# Mutations in a minibinder against an Arthrobacter DUF2087 protein

The target is a DUF2087 domain-containing protein from Arthrobacter.

Target sequence: MGSAYARPPTIFEGSHARAPTRVAGMSALSSVRVLLSLLRSPKSAPLVSRLAAGELVDADERLAGNLVQSGLAVAEDGGLRLAPDVLGQALAALDPAAQVEALLATPRIALAGRAPGSVNGLVHAVVTRCVRDGEVLSEAQVNERLSVLVEDVAFFRRHAVDLDILRRKSDGTAYWLSPPSSSWMA

Starting binder sequence: MSLKEMSKEVFEEIKKLLKEHDIEILHHAVDTPGGLIYIKVKDSEGNFALLSVDIFDEGDGTFSFEVLLRNAKSESLKNFFKALKEKLGVN

This is the structural model for those sequences.
């Protein structure tokens, strides 16, 4: 009779659109793009594969510069080695749910000191944990739920509407989740 | 018993269990149209976690529960969650 399981949140179900004019984070996502670009090239893929396997590799000046500048490799005597934990950091950056989990290490999520490009993913992760598919909430209900997670409730609520994560009646009496096709990801 | 009354009863039991496990409530939300309880907690070691409890009225005088404890890094948080699942009849 009673339900025995926790229902996991689904953050990016059916939504992959990106806003091209937003400032993207320069962090591990840039490293992922460089890694994938190098693996697509038959010329560089064998060397990058050896690097990823933990080998010390010798690359020409241009490729070595690209690998170090992108944060994928560090210079050592005799060549280049994969930067410590870079692949783990890249996987964490690709998972906005894991980013919110890491932010649960603080009493409430604060916006101070955050890069503008990282805010959209954070707003999405927070708001989709507070509002479920099919719910229609008053503004007071949205505010109360957000206040558990964030310092600036009004910003998260308003920004979620601006990003089309939440929709609302024109008079502000009701809020609900937008369909997952929204272009909120920066 | 209504969903609102059940939500209050469940919240009171959660408060008791949290106190028994030396876990502090920082922030909470209990008022929901869907029987949702959210509680941000901090254990004695300074670890934070987020508890969510969904409560469903089955319409036959019984209720069902879905529970999730996010970021439960410590044994006290894990032990609390195990005790809560046992009390609600959830596995």
């Amino acid at each position: 009779m009673g339900s025995a399981y926790a229902r996991p949140p689904t953050i990016f179900e059916g939504s992959h659109a990106r806003a091209p004019t937003r400032v993207a984070g320069m962090s591990a996502l840039s490293s992922v793009r460089v890694l994938l670009s190098l693996l697509r090239s038959p010329k560089s893929a064998p060397l990058v594969s050896r690097l990823a396997a933990g080998e010390l590799v010798d690359a020409d000046e241009r490729l070595a510069g690209n690998l170090v500048q992108s944060g994928l490799a560090v210079a050592e005597d005799g060549g280049l080695r994969l930067a410590p934990d870079v692949l783990g950091q890249a996987l964490a950056a690709l998972d906005p749910a894991a980013q919110v989990e890491a932010l649960l290490a603080t009493p409430r999520i604060a916006l101070a000191g955050r890069a503008p490009g990282s805010v959209n993913g954070l707003v999405h992760a927070v708001v989709t944990r507070c509002v479920r598919d099919g719910e229609v909430l008053s503004e007071a209900q949205v505010n109360e739920r957000l206040s558990v997670l964030v310092e600036d409730v009004a910003f998260f609520r308003r920004h979620a509407v601006d990003l089309d994560i939440l929709r609302r009646k024109s008079d502000g009496t009701a809020y609900w989740l937008s369909p997952p096709s929204s272009s909120w990801m920066a | 018993m209504s969903l609102k009354e059940m939500s209050k009863e469940v919240f009171e039991e959660i408060k008791k269990l949290l106190k028994e496990h030396d876990i502090e409530i920082l922030h909470h939300a209990v008022d929901t149209p869907g029987g949702l309880i959210y509680i941000k907690v901090k254990d004695s070691e300074g670890n934070f976690a987020l508890l969510s409890v969904d409560i469903f009225d089955e319409g036959d005088g019984t209720f069902s529960f879905e529970v999730l404890l996010r970021n439960a890094k410590s044994e006290s948080l894990k032990n609390f969650f195990k005790a809560l699942k046992e009390k609600l009849g959830v596995n």

All structures and binding effects described here are computed, not measured.

1. Val30Tyr + Gly34Thr changes a binder valine on strand 1 that grazes target Glu144 and a loop glycine with no lasting contact. With both mutations, predicted binding comes out stronger than for the starting design. The binder shifts, Tyr30 still only grazes Glu144, and Thr34 hydrogen-bonds to target Glu135. That bond may help, but neither mutation is tested alone. Both are carried forward.

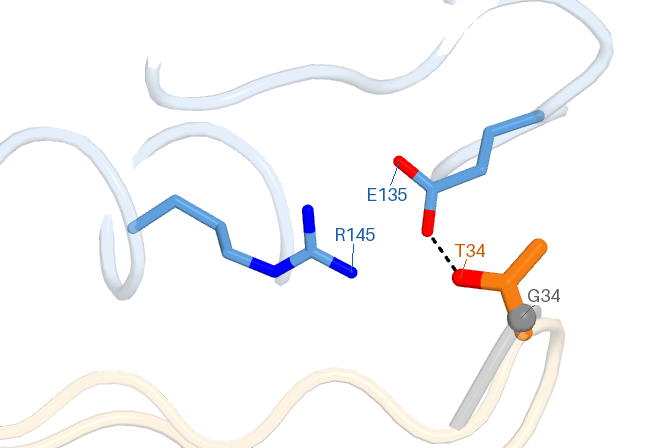
Gly34Thr near target Glu135 and Arg145, with the old binder overlaid on the new pose, the old residue gray, the new orange and target residues blue. Throughout, dashed lines are the polar contacts of just the one model drawn; the discussion ignores those that don't recur across predictions.

2. Asp54Ser replaces a strand 3 aspartate that forms a salt bridge with target Arg132. Set against the best design so far, this variant has inferior predicted binding. Ser54 hydrogen-bonds to Arg132, but a neutral hydroxyl probably cannot replace the attraction between opposite charges.

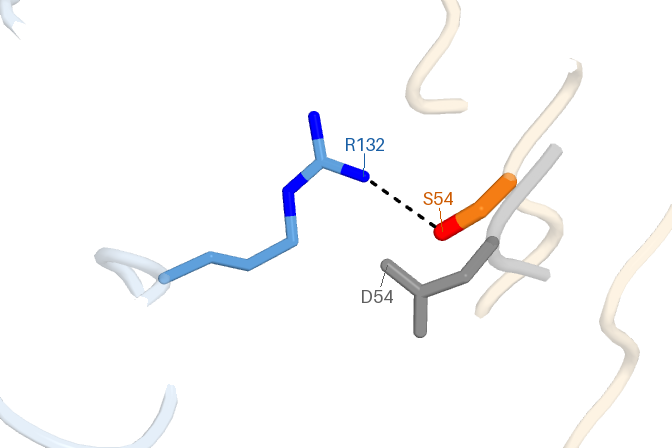
Asp54Ser beside target Arg132.

3. Leu69Gly removes a strand 4 side chain that makes no regular contact with the target. If it is applied, binding is expected to go down. Gly69 makes no lasting contact either, and the binder shifts. Glycine's flexibility may destabilize the strand.

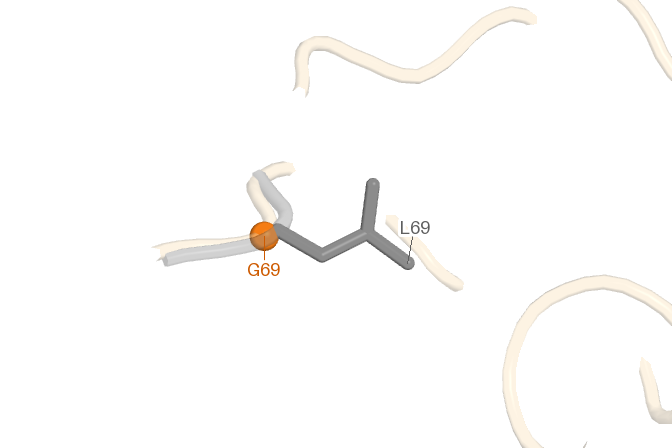
Leu69Gly, with the old binder overlaid on the new pose and no target residue close enough to show.

4. Pro33Gly + Phe65Ile alters a loop proline that brushes target Leu137 and Gln141, and a strand 4 phenylalanine that brushes target Phe12. In their presence, modelled binding appears diminished. Neither new residue holds a contact, and the binder moves. A looser loop, the missing ring or both could be responsible.

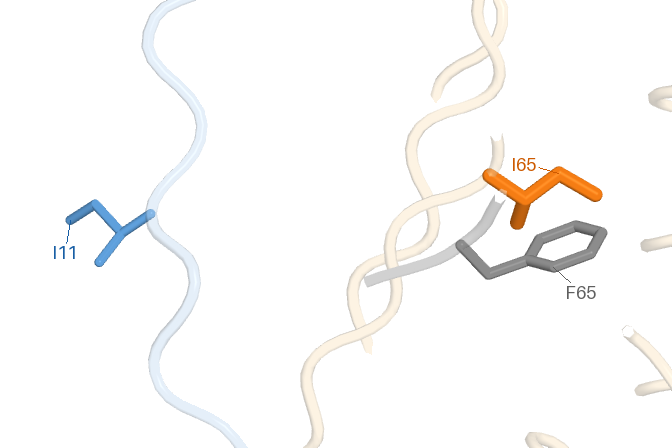
Phe65Ile near target Ile11.

5. Arg70Lys + Asn91Met changes a strand 4 arginine close to the like-charged target Arg129, and the terminal residue, which has no stable contact. With this pair, computed binding comes out weaker than for the best design so far. Lys70 rests against target Val100 but keeps a positive charge near Arg129, while Met91 finds no partner. These contacts do not explain the decline.

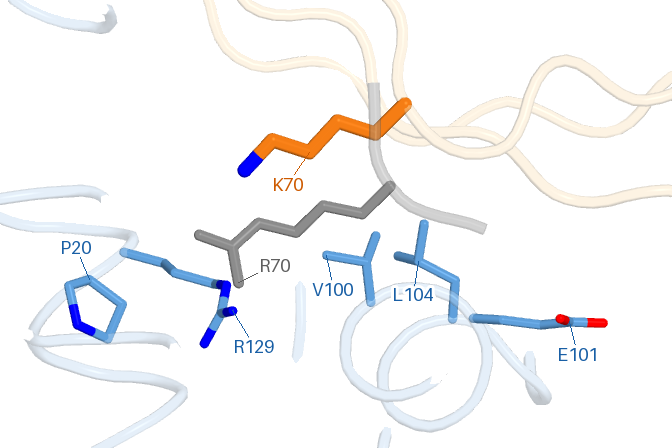
Arg70Lys with target Val100, Glu101 and Arg129.

6. Lys40Arg replaces a strand 2 lysine that lies against target Leu104 and hydrogen-bonds to the target backbone at Thr106 and Pro107. Its predicted binding is inferior to that of the best design so far. Arg40 bonds to the backbone of target Leu104, Thr106 and Val148 and touches Arg108. The binder shifts, suggesting that the bulkier group fits only at a cost elsewhere.

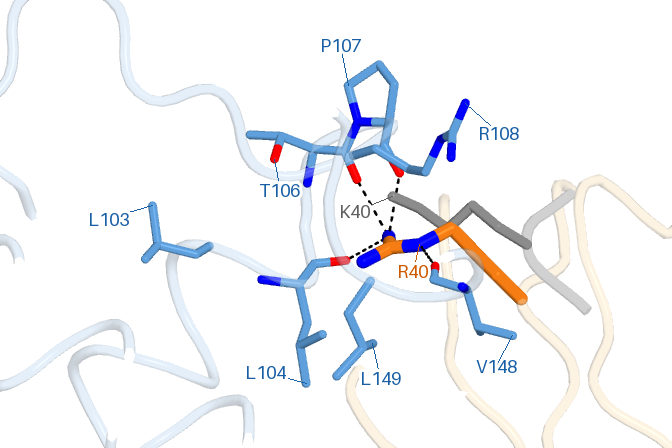
Lys40Arg among target Leu104, Thr106, Pro107, Arg108 and Val148.

7. Phe65Val removes the strand 4 ring that lightly touches target Phe12. If it is applied, binding is predicted to fall sharply. Val65 keeps no contact, and the binder moves. So faint a contact hardly explains the loss; the ring may also support the binder's own structure.

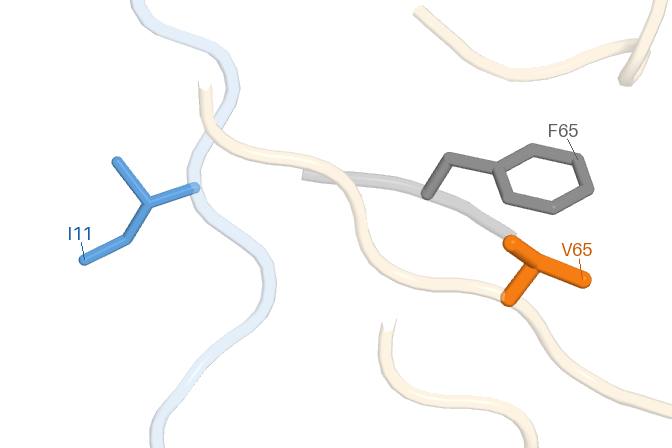
Phe65Val near target Ile11.

8. Pro33Ala replaces the loop proline that skims target Leu137 and Gln141. In its presence, computed binding appears diminished. Ala33 skims only Gln141. New hydrogen bonds form nearby, so the cost may lie in losing proline's restraint on the loop.

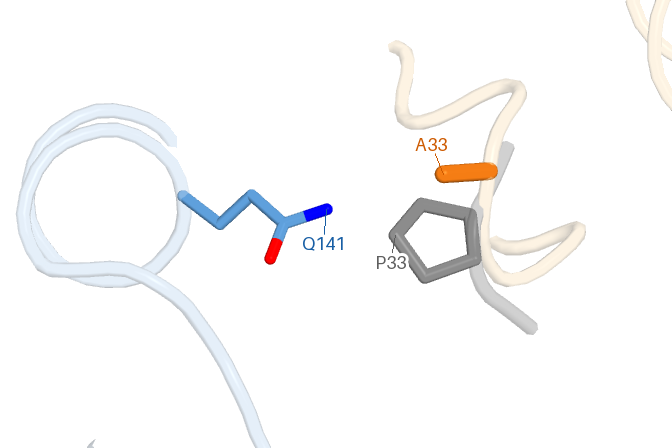
Pro33Ala near target Gln141, with the old binder overlaid on the new pose.

9. Leu36Met changes a strand 2 leucine nestled against target Arg132 and Arg145. With methionine, predicted binding comes out far weaker than for the best design so far. Met36 retains only the Arg145 contact. That difference need not be the cause; the longer, more flexible chain may simply fit poorly.

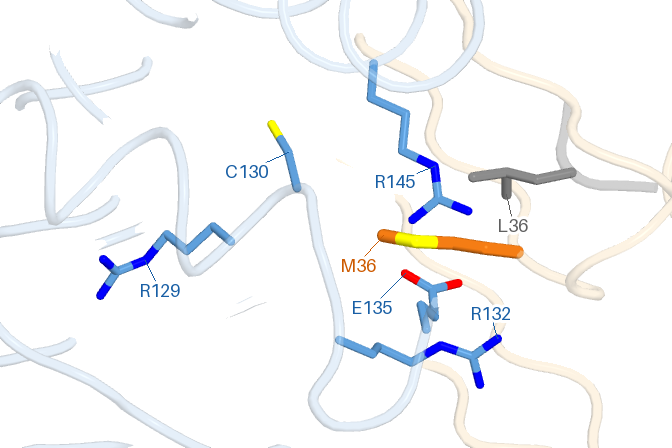
Leu36Met with target Arg132, Glu135 and Arg145.

10. Tyr38Ile replaces a strand 2 tyrosine that hydrogen-bonds to the backbone of target Arg129 and touches Cys130, Val148 and Leu149. Set against the best design so far, the variant shows superior modelled binding. Ile38 meets target Cys130, Arg145 and Val148, and the binder resettles. A compact hydrophobic side chain apparently suits this largely nonpolar patch enough to outweigh the lost bond. The mutation is kept.

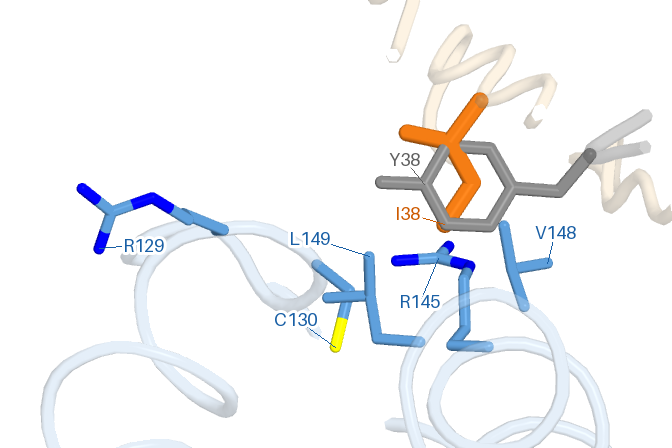
Tyr38Ile among target Arg129, Cys130, Arg145, Val148 and Leu149.

11. Arg70Glu reverses the charge of the strand 4 arginine, which now forms a salt bridge with target Glu101 while pressing against target Arg129. If it is applied, binding is expected to go up greatly. Glu70 forms a salt bridge with Arg129 and touches target Val100, and the repositioned binder gains contacts with target His16, Pro20 and Pro107. Turning repulsion into attraction, which lysine cannot do, is the likely reason. The mutation is carried forward.

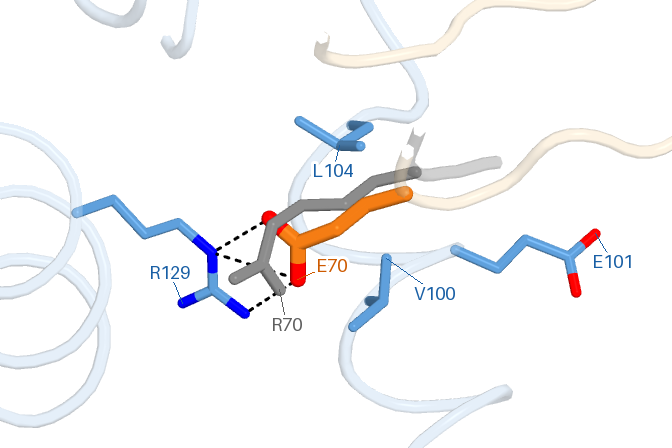
Arg70Glu with target Val100, Glu101, Leu104 and Arg129.

12. Phe48Glu replaces a strand 3 ring lying on the target loop at Ala105, Thr106 and Pro107. In its presence, modelled binding appears diminished. Glu48 merely grazes target Leu104. A charged side chain probably covers this uncharged surface poorly.

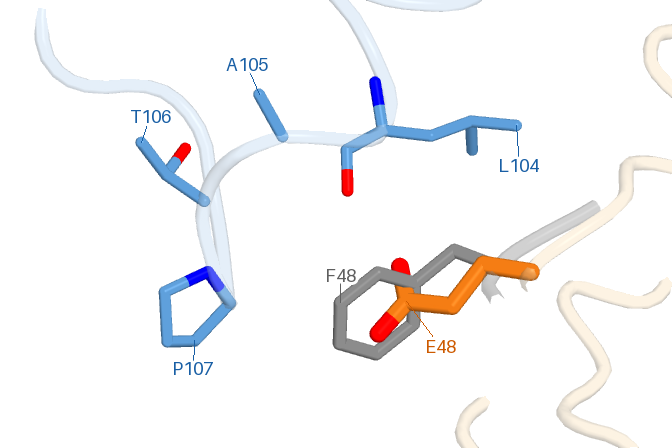
Phe48Glu beside target Leu104, Ala105, Thr106 and Pro107.

13. Ile39Leu alters a strand 2 residue in marginal contact with target Val148. With leucine, predicted binding comes out about equal to that of the best design so far. The contact stays marginal, which may explain why the branching matters little. Ile39 is retained.

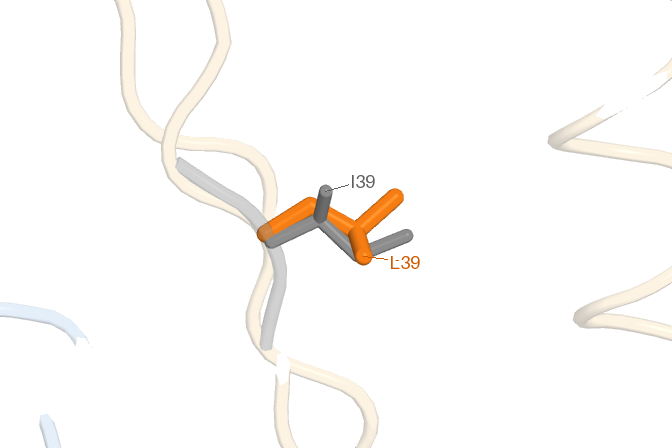
Ile39Leu, with no target residue close enough to show.

14. Leu36Thr shortens the strand 2 side chain resting on target Arg132 and Arg145. Its computed binding is indistinguishable from that of the best design so far. Thr36 keeps the Arg145 contact and hydrogen-bonds to target Glu135, perhaps offsetting the lost packing on Arg132. Leu36 stays.

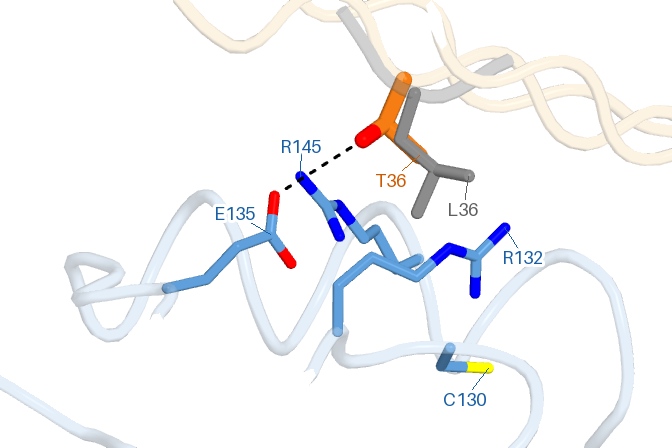
Leu36Thr with target Cys130, Arg132, Glu135 and Arg145.

15. Met6Ala + Leu36Ile changes a helix 1 methionine touching target Ile11 and Phe12, and the leucine touching target Arg132 and Arg145. If both are applied, binding is predicted to stay flat. Ile36 preserves leucine's contacts, while Ala6 and its helix neighbors Glu9 and Val10 lose theirs. That helix patch may contribute little, although the two mutations could offset each other. Neither is kept.

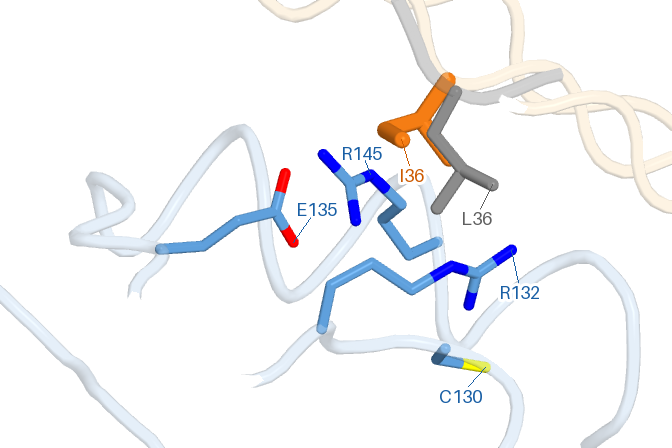
Leu36Ile with target Cys130, Arg132, Glu135 and Arg145.

The best design overall carries Val30Tyr + Gly34Thr + Tyr38Ile + Arg70Glu. Its interface is modelled with confidence, and its predicted binding is far stronger than that of the starting design.

Final binder sequence: MSLKEMSKEVFEEIKKLLKEHDIEILHHAYDTPTGLIIIKVKDSEGNFALLSVDIFDEGDGTFSFEVLLENAKSESLKNFFKALKEKLGVN

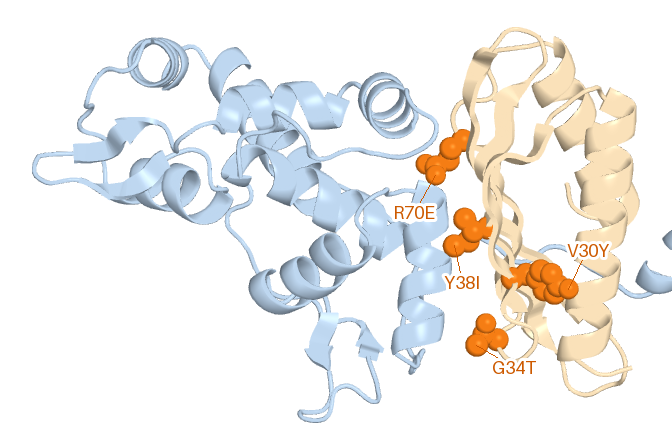
The final complex, with the target pale blue, the binder pale orange and side chains that differ from the start as orange spheres.

Against this target, the predictions favor acidic side chains at binder positions 54 and 70, facing target Arg132 and Arg129. They favor a compact hydrophobic residue at 38 against target Cys130 and Val148, with phenylalanine at 48 and lysine at 40 engaging the target loop around Pro107. Position 36, beside target Arg145, accepts leucine, threonine and apparently isoleucine. Tyr30 and Thr34 are supported only as a pair.

The predictions also favor keeping binder Pro33, Phe65 and Leu69, possibly for structural support; in the final model, the strand bearing Phe65 forms backbone hydrogen bonds with target His16 and Arg18. They disfavor positive charge at 70, loss of charge at 54, glutamate at 48, arginine at 40, methionine at 36 and valine at 65.